Q: What is the target, and where does the binder sit?

A: It is a bacterial protein containing a peptidase S24/S26A/S26B/S26C domain. The site combines a largely hydrophobic helix face with a neighbouring strand edge. All structures and effects described here come from computation, not from experiment.

Q: The target sequence is: MDPAVQVGEALKCQLAEEVLCLAGELRLRVTGTSMLPSVWPGDILHIRRQDAAESLPGDIVLVRRQGRLCAHRVVKKISKEGQPYWITRGDSLPDDDPPVSGQELLGRVTCILRGRSRPIWIDASQGPSWWARMVGPVLRHSEWPQSLLLRLHALRQRLAEES

The starting minibinder, 63 residues long, is: DPEEEAREDLRQLERVLARFGIELPERRRDGPLRVRVVALPGGRFRFRLRVDDRERELVVPAD

The two are predicted to dock like this:
């Protein structure tokens, strides 16, 4: 990783943690594709600070992982040597993420703001649909379909702004 | 004017956060977020953030 990029990511983490610590909430613009189709690049995540113990399977949580921010879905809670850890995974990714501690779990995504649409509220009891779990990996790893869908998404957003 | 300086300092923080895709919440229950900015050598900024009696500091490069 480029050293300048690594410094920028560390600063982003620090800023997000400070805002969450002081304001209890923050909004974060999505740039990645690991949560497709549930979360798209350009979406804005509304995140609330939350005690890790309150995190449930199905929640989308903001975690600090190796100096980077990551918003992934909680799969399960595990115990290692008597200490709790949380397993997360991106909806479009095939494998679970490495476990995170409660200190690395910064908050919970409460809703998603997508263009001019109404907020999309996140309900922990409703994880990604079965079709999303099957379609997401294809979208993430296939350049042609993902490229097309992202272009159509961008076009739809542009047309909505023109009206 | 102290109120105008406070608003400008908040806008400066907002500009820095926007570079990283971060936005401040529009409303807070714990009270207003107060921001003070001091320019540092090398084009850096020091932000002092306060809500009620809690305070944090951040040092941010110009770009």
């Amino acid at each position: 990783m480029d050293p300048a990029v690594q410094v920028g990511e560390a600063l982003k983490c620090q800023l997000a943690e400070e805002v969450l610590c002081l304001a209890g909430e923050l909004r974060l613009r999505v740039t990645g594709t690991s949560m497709l189709p549930s979360v798209w690049p350009g979406d804005i995540l509304h995140i609330r600070r939350q005690d890790a113990a309150e995190s449930l399977p199905g929640d989308i949580v903001l975690v600090r992982r190796q100096g980077r921010l990551c918003a992934h879905r909680v799969v399960k809670k595990i115990s290692k040597e008597g200490q709790p850890y949380w397993i997360t995974r991106g909806d479009s990714l095939p494998d679970d993420d490495p476990p995170v501690s409660g200190q690395e779990l910064l908050g919970r995504v409460t809703c998603i703001l997508r263009g001019r649409s109404r907020p999309i509220w996140i309900d922990a009891s409703q994880g990604p649909s079965w079709w999303a779990r099957m379609v997401g990996p294809v979208l993430r790893h296939s350049e042609w379909p993902q490229s097309l869908l992202l272009r159509l998404h961008a076009l739809r957003q542009r047309l909505a702004e023109e009206s | 004017d102290p109120e105008e300086e406070a608003r400008e300092d908040l806008r400066q923080l907002e500009r820095v956060l926007a570079r990283f895709g971060i936005e401040l919440p529009e409303r807070r229950r714990d009270g207003p977020l107060r921001v003070r900015v001091v320019a540092l050598p090398g084009g850096r900024f020091r932000f002092r953030l306060r809500v009620d009696d809690r305070e944090r500091e951040l040092v941010v490069p110009a770009d």

What happens with the binder substitutions P25Q and L58Y?

A: The binder's loop residue P25 rests on target E25, and its strand residue L58 on target L15 and E18. The pair is predicted to be severely damaging. This candidate cannot be placed reliably on the target, so its contacts offer no explanation. The starting sequence remains the working design.

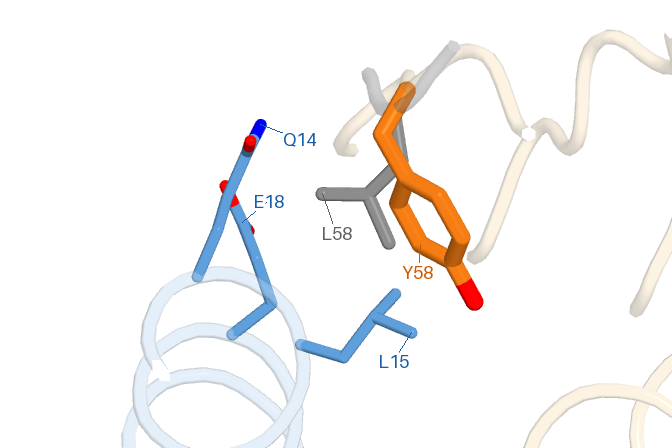
L58Y near target Q14, L15 and E18, with the old side chain gray, the new one orange and target residues blue. Only one of the repeated predictions is pictured each time, with dashes for its possible hydrogen bonds; some don't hold up in repeat predictions, and the text doesn't count them.

Q: What about L17F with R50H?

A: L17, on the binder's helix, touches target L15 and V19, while R50 only grazes target L22. The modelled interaction gets weaker. No dependable pose emerges, and neither substitution can be singled out.

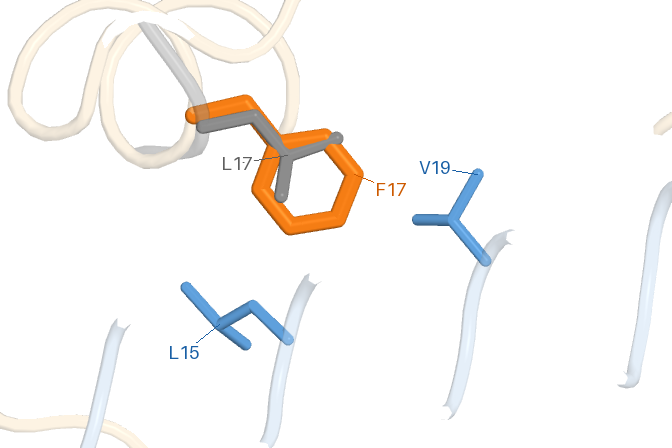
L17F beside target L15 and V19.

Q: And L17F with V59I?

A: L17 again starts against target L15 and V19, and V59 hardly reaches target L11. This candidate is predicted to weaken binding. Both new residues keep the same partners. Since position 59 is peripheral, the likelier cause is that a bulky ring fits position 17 less well than leucine.

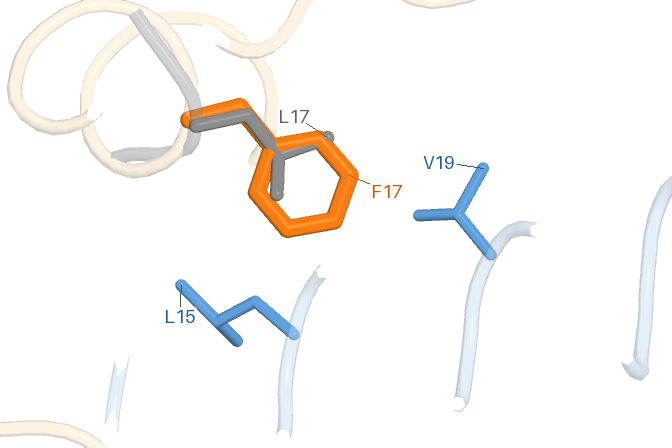
L17F with target L15 and V19.

Q: How do L17I and L24I fare?

A: Both leucines touch target V19, and L17 also meets target L15. The substitutions are predicted to be tolerated, without a gain, so they are not kept. I17 retains only target L15, while I24 stays on target V19. Binder P25 packs more widely, perhaps offsetting the loss of binder E26's salt bridge to target R27 and a hydrogen bond from binder R54.

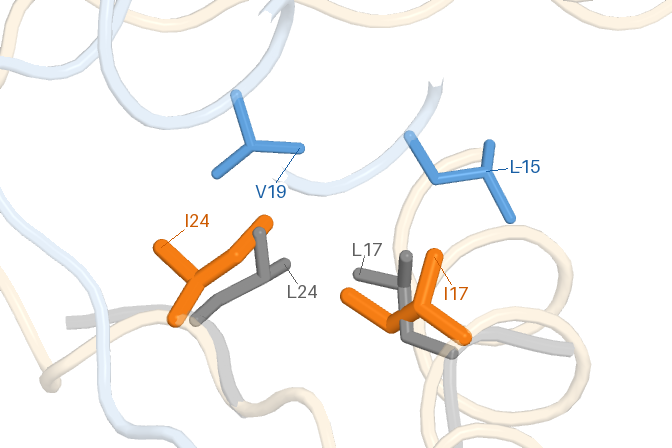
L17I and L24I near target L15 and V19.

Q: What does R56N do?

A: Binder R56 lies against target E18 and L22, forming a salt bridge with the glutamate. The modelled interface is about as good as before, and the working design stays. N56 hydrogen-bonds to target E18 instead, suggesting that the charge pair is dispensable.

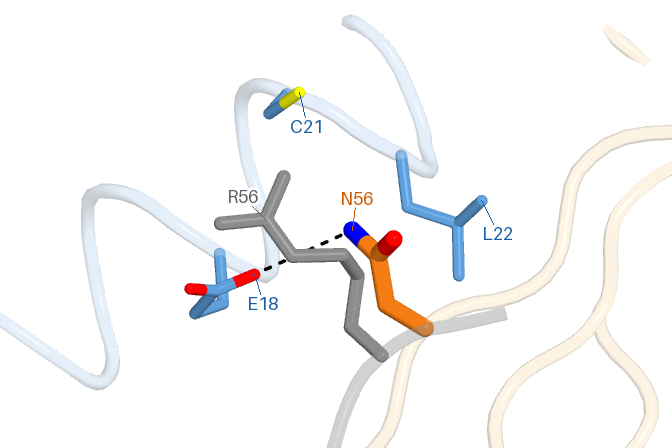
R56N with target E18, C21 and L22.

Q: And F20M together with R56G?

A: Binder F20 sits among target G8, L11, K12 and L15, and R56 spans target E18 and L22. Predicted binding is essentially unchanged, and neither is adopted. M20 touches target L11 and K12, with a backbone hydrogen bond to the latter, while G56 makes little contact. That bond and extra packing by binder P25 may compensate.

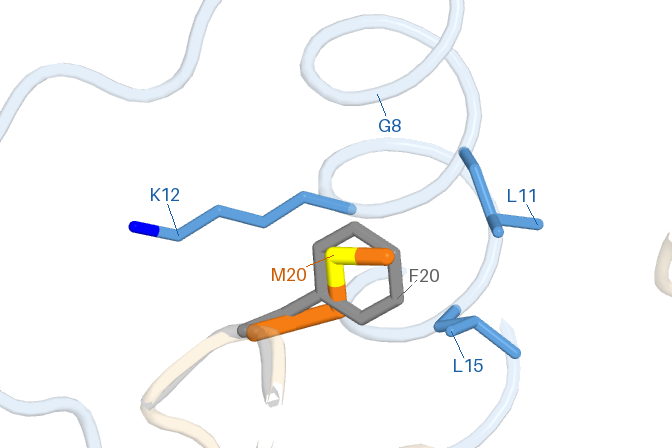
F20M among target G8, L11, K12 and L15.

Q: What about L17Q with F20V?

A: Together, binder L17 and F20 cover the target helix from G8 to V19. The modelled interface deteriorates. The candidate's placement is uncertain, so its contacts are unknown, though a polar glutamine and a small valine would plausibly cover this hydrophobic face poorly.

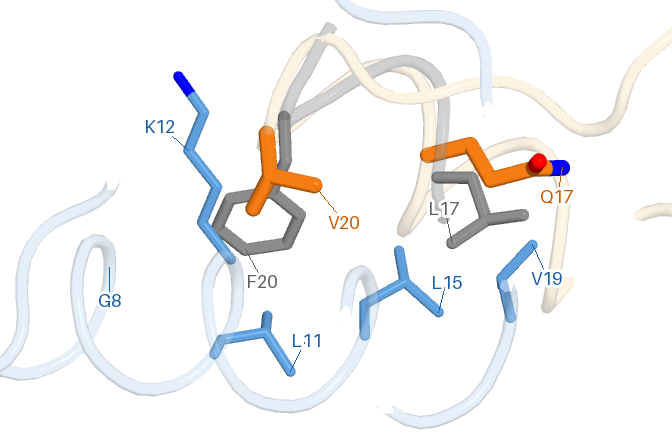
F20V and L17Q near target G8, L11, K12, L15 and V19.

Q: What happens with F20Y alone?

A: The phenylalanine contacts target G8, L11, K12 and L15. Tyrosine is predicted to strengthen binding, and it enters the working design. It keeps the same partners, while binder R54 gains packing on target L22 and binder E26 loses its salt bridge. The hydroxyl may suit a partly exposed spot, but the contacts do not clearly explain the gain.

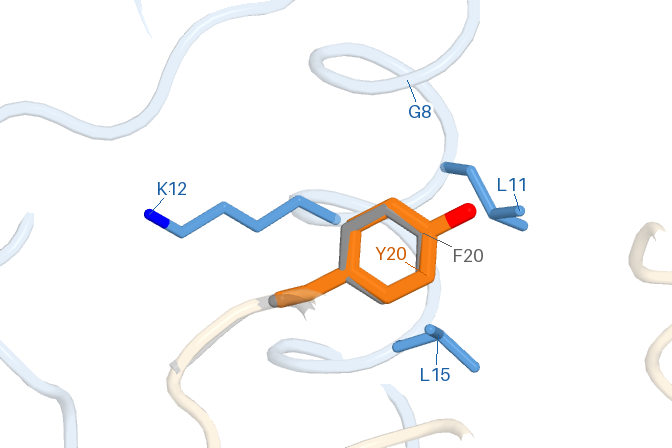
F20Y among target G8, L11, K12 and L15.

Q: How about R54K and E57D?

A: Binder R54 now hydrogen-bonds to the backbone of target C21 and leans on target L22, though it lies near the like-charged target R49. E57 has no lasting contact. The pair is predicted to be damaging. K54 only brushes target L22, and D57 stays out of contact, so losing arginine's reach and hydrogen bond is the probable cause.

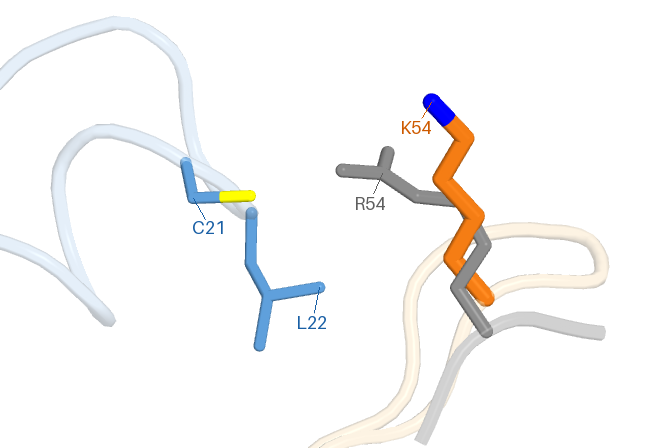
R54K beside target C21 and L22.

Q: What do R27K and R28F do in the binder's loop?

A: Neither arginine touches the target consistently. The modelled interaction gets stronger, and both substitutions are carried forward. K27 forms a salt bridge with target E25, and F28 settles against target A23 and E25, although binder L24 and P25 lose some packing. The loop seems to gain a new anchor, but the credit cannot be divided.

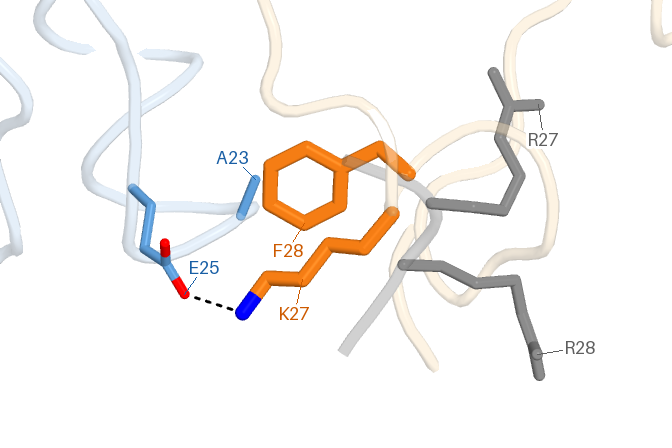
R28F and R27K with target A23 and E25.

Q: And V51L with R56I?

A: Both binder residues touch target L22, and R56 also packs and pairs its charge with target E18. This candidate is predicted to be advantageous and becomes the working design. L51 and I56 keep those packing partners without the salt bridge. Together they may enclose target L22 in a snugger hydrophobic patch.

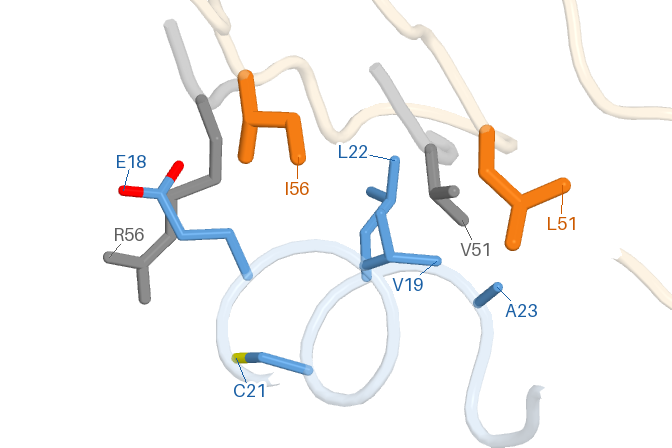
R56I and V51L near target E18, V19, C21, L22 and A23.

Q: What about P2S with V59I?

A: Binder P2 makes no stable contact, and V59 just skims target L11. The modelled interaction holds steady, and neither is kept. S2 and I59 are equally uninvolved, which supports L17F as the source of the earlier loss alongside V59I.

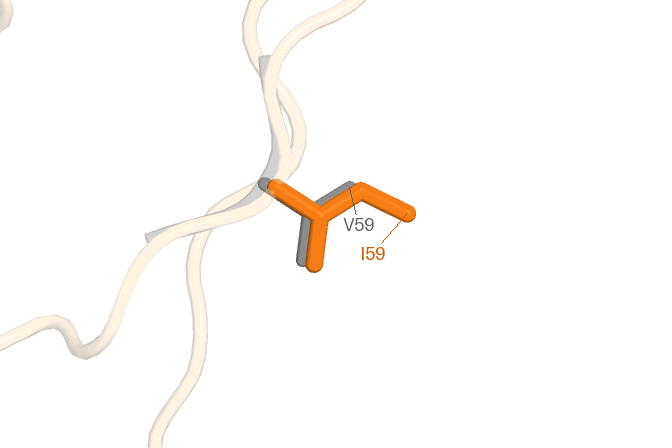
V59I, with no target residue close enough to be drawn.

Q: How do K27R and L49M fare?

A: Binder K27 both packs and forms a salt bridge with target E25, while L49 presses on target L22. The modelled interface deteriorates sharply. Binder R27 keeps the bridge but not the packing, and M49 scarcely meets target L22. A looser hold on that leucine may be responsible, though either substitution could contribute.

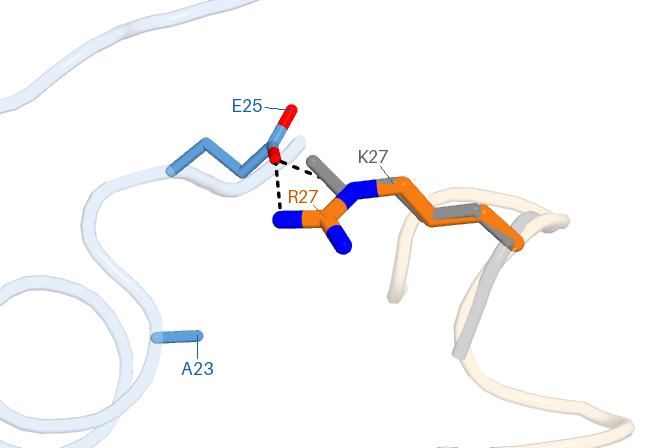
K27R beside target A23 and E25.

Q: And E23I with F28K?

A: Binder E23 pairs its backbone with target R27 and forms a salt bridge with target R29. F28 covers target A23 and E25. The combination is predicted to weaken binding. I23 keeps the backbone bond and touches target R27 and I44, but the bridge is gone, and K28 retains only target A23. Binder P25 and K27 also lose packing, so the new contacts apparently fail to repay the losses.

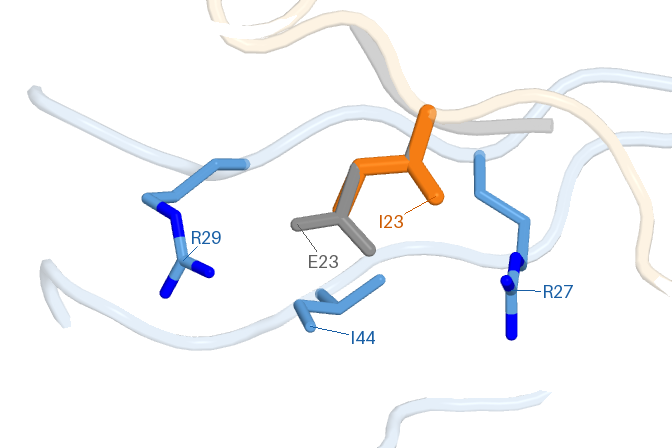
E23I with target R27, R29 and I44.

Q: What does L58V do?

A: Binder L58 lies on target L15 and E18. With valine, the modelled interaction gets weaker. Both partners remain, but binder V60 loses contact with target L15. The shorter side chain probably fills this space less well.

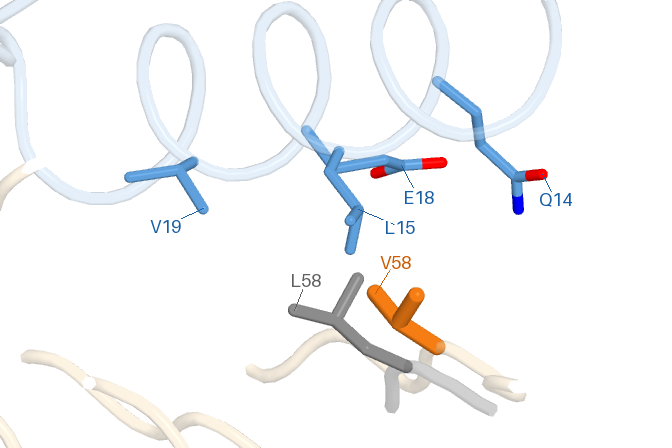
L58V near target Q14, L15, E18 and V19.

Q: And L51Q?

A: Binder L51 rests against target L22. Glutamine is predicted to weaken binding greatly. It hardly reaches that leucine, and the loop's contacts shift, with binder P25 leaving target L26 and H46 and binder F28 leaving target E25. A polar amide probably disrupts a patch that accepts valine or leucine.

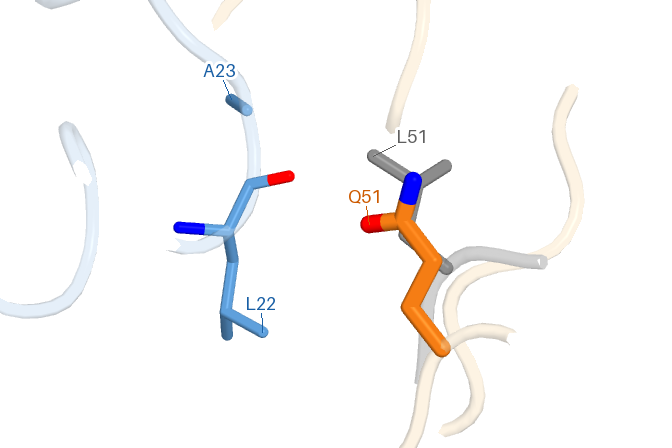
L51Q beside target L22 and A23.

Q: Which design comes out best overall?

A: The one carrying F20Y, R27K, R28F, V51L and R56I. Its modelled interface improves greatly over the start and is predicted with confidence.

Its sequence is: DPEEEAREDLRQLERVLARYGIELPEKFRDGPLRVRVVALPGGRFRFRLRLDDREIELVVPAD

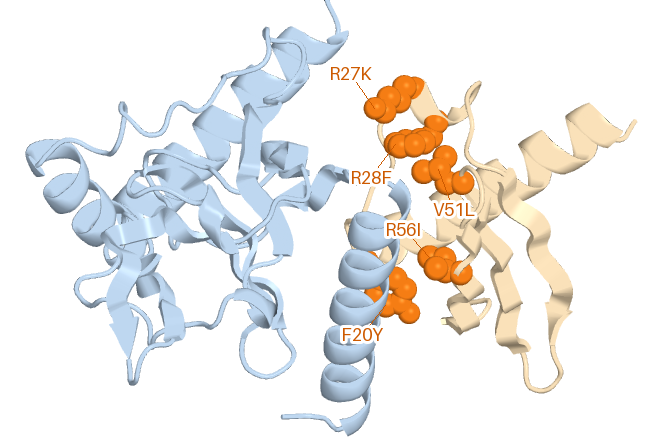
The final complex, with the target pale blue, the binder pale orange and side chains that differ from the start as orange spheres.

Q: What does this target want from a binder?

A: The predictions favor hydrophobic cover along the target helix. Binder Y20, L17, I22, L58, V60 and P61 cover the patch around target L11 and L15, while binder L49, L51 and I56 surround target L22, with binder R54 hydrogen-bonding to the backbone alongside. Position 56 needs no charge.

At the strand edge, they favor backbone pairing through binder G21 and E23, an acid at 23 facing target R29, and lysine at 27 with phenylalanine at 28 near target E25.

They argue most directly against glutamine at binder position 51 and shortening L58 to valine. Paired substitutions also cast doubt on a ring at 17 or 58, a polar residue at 17, valine at 20, and replacing binder P25, L49 or R54.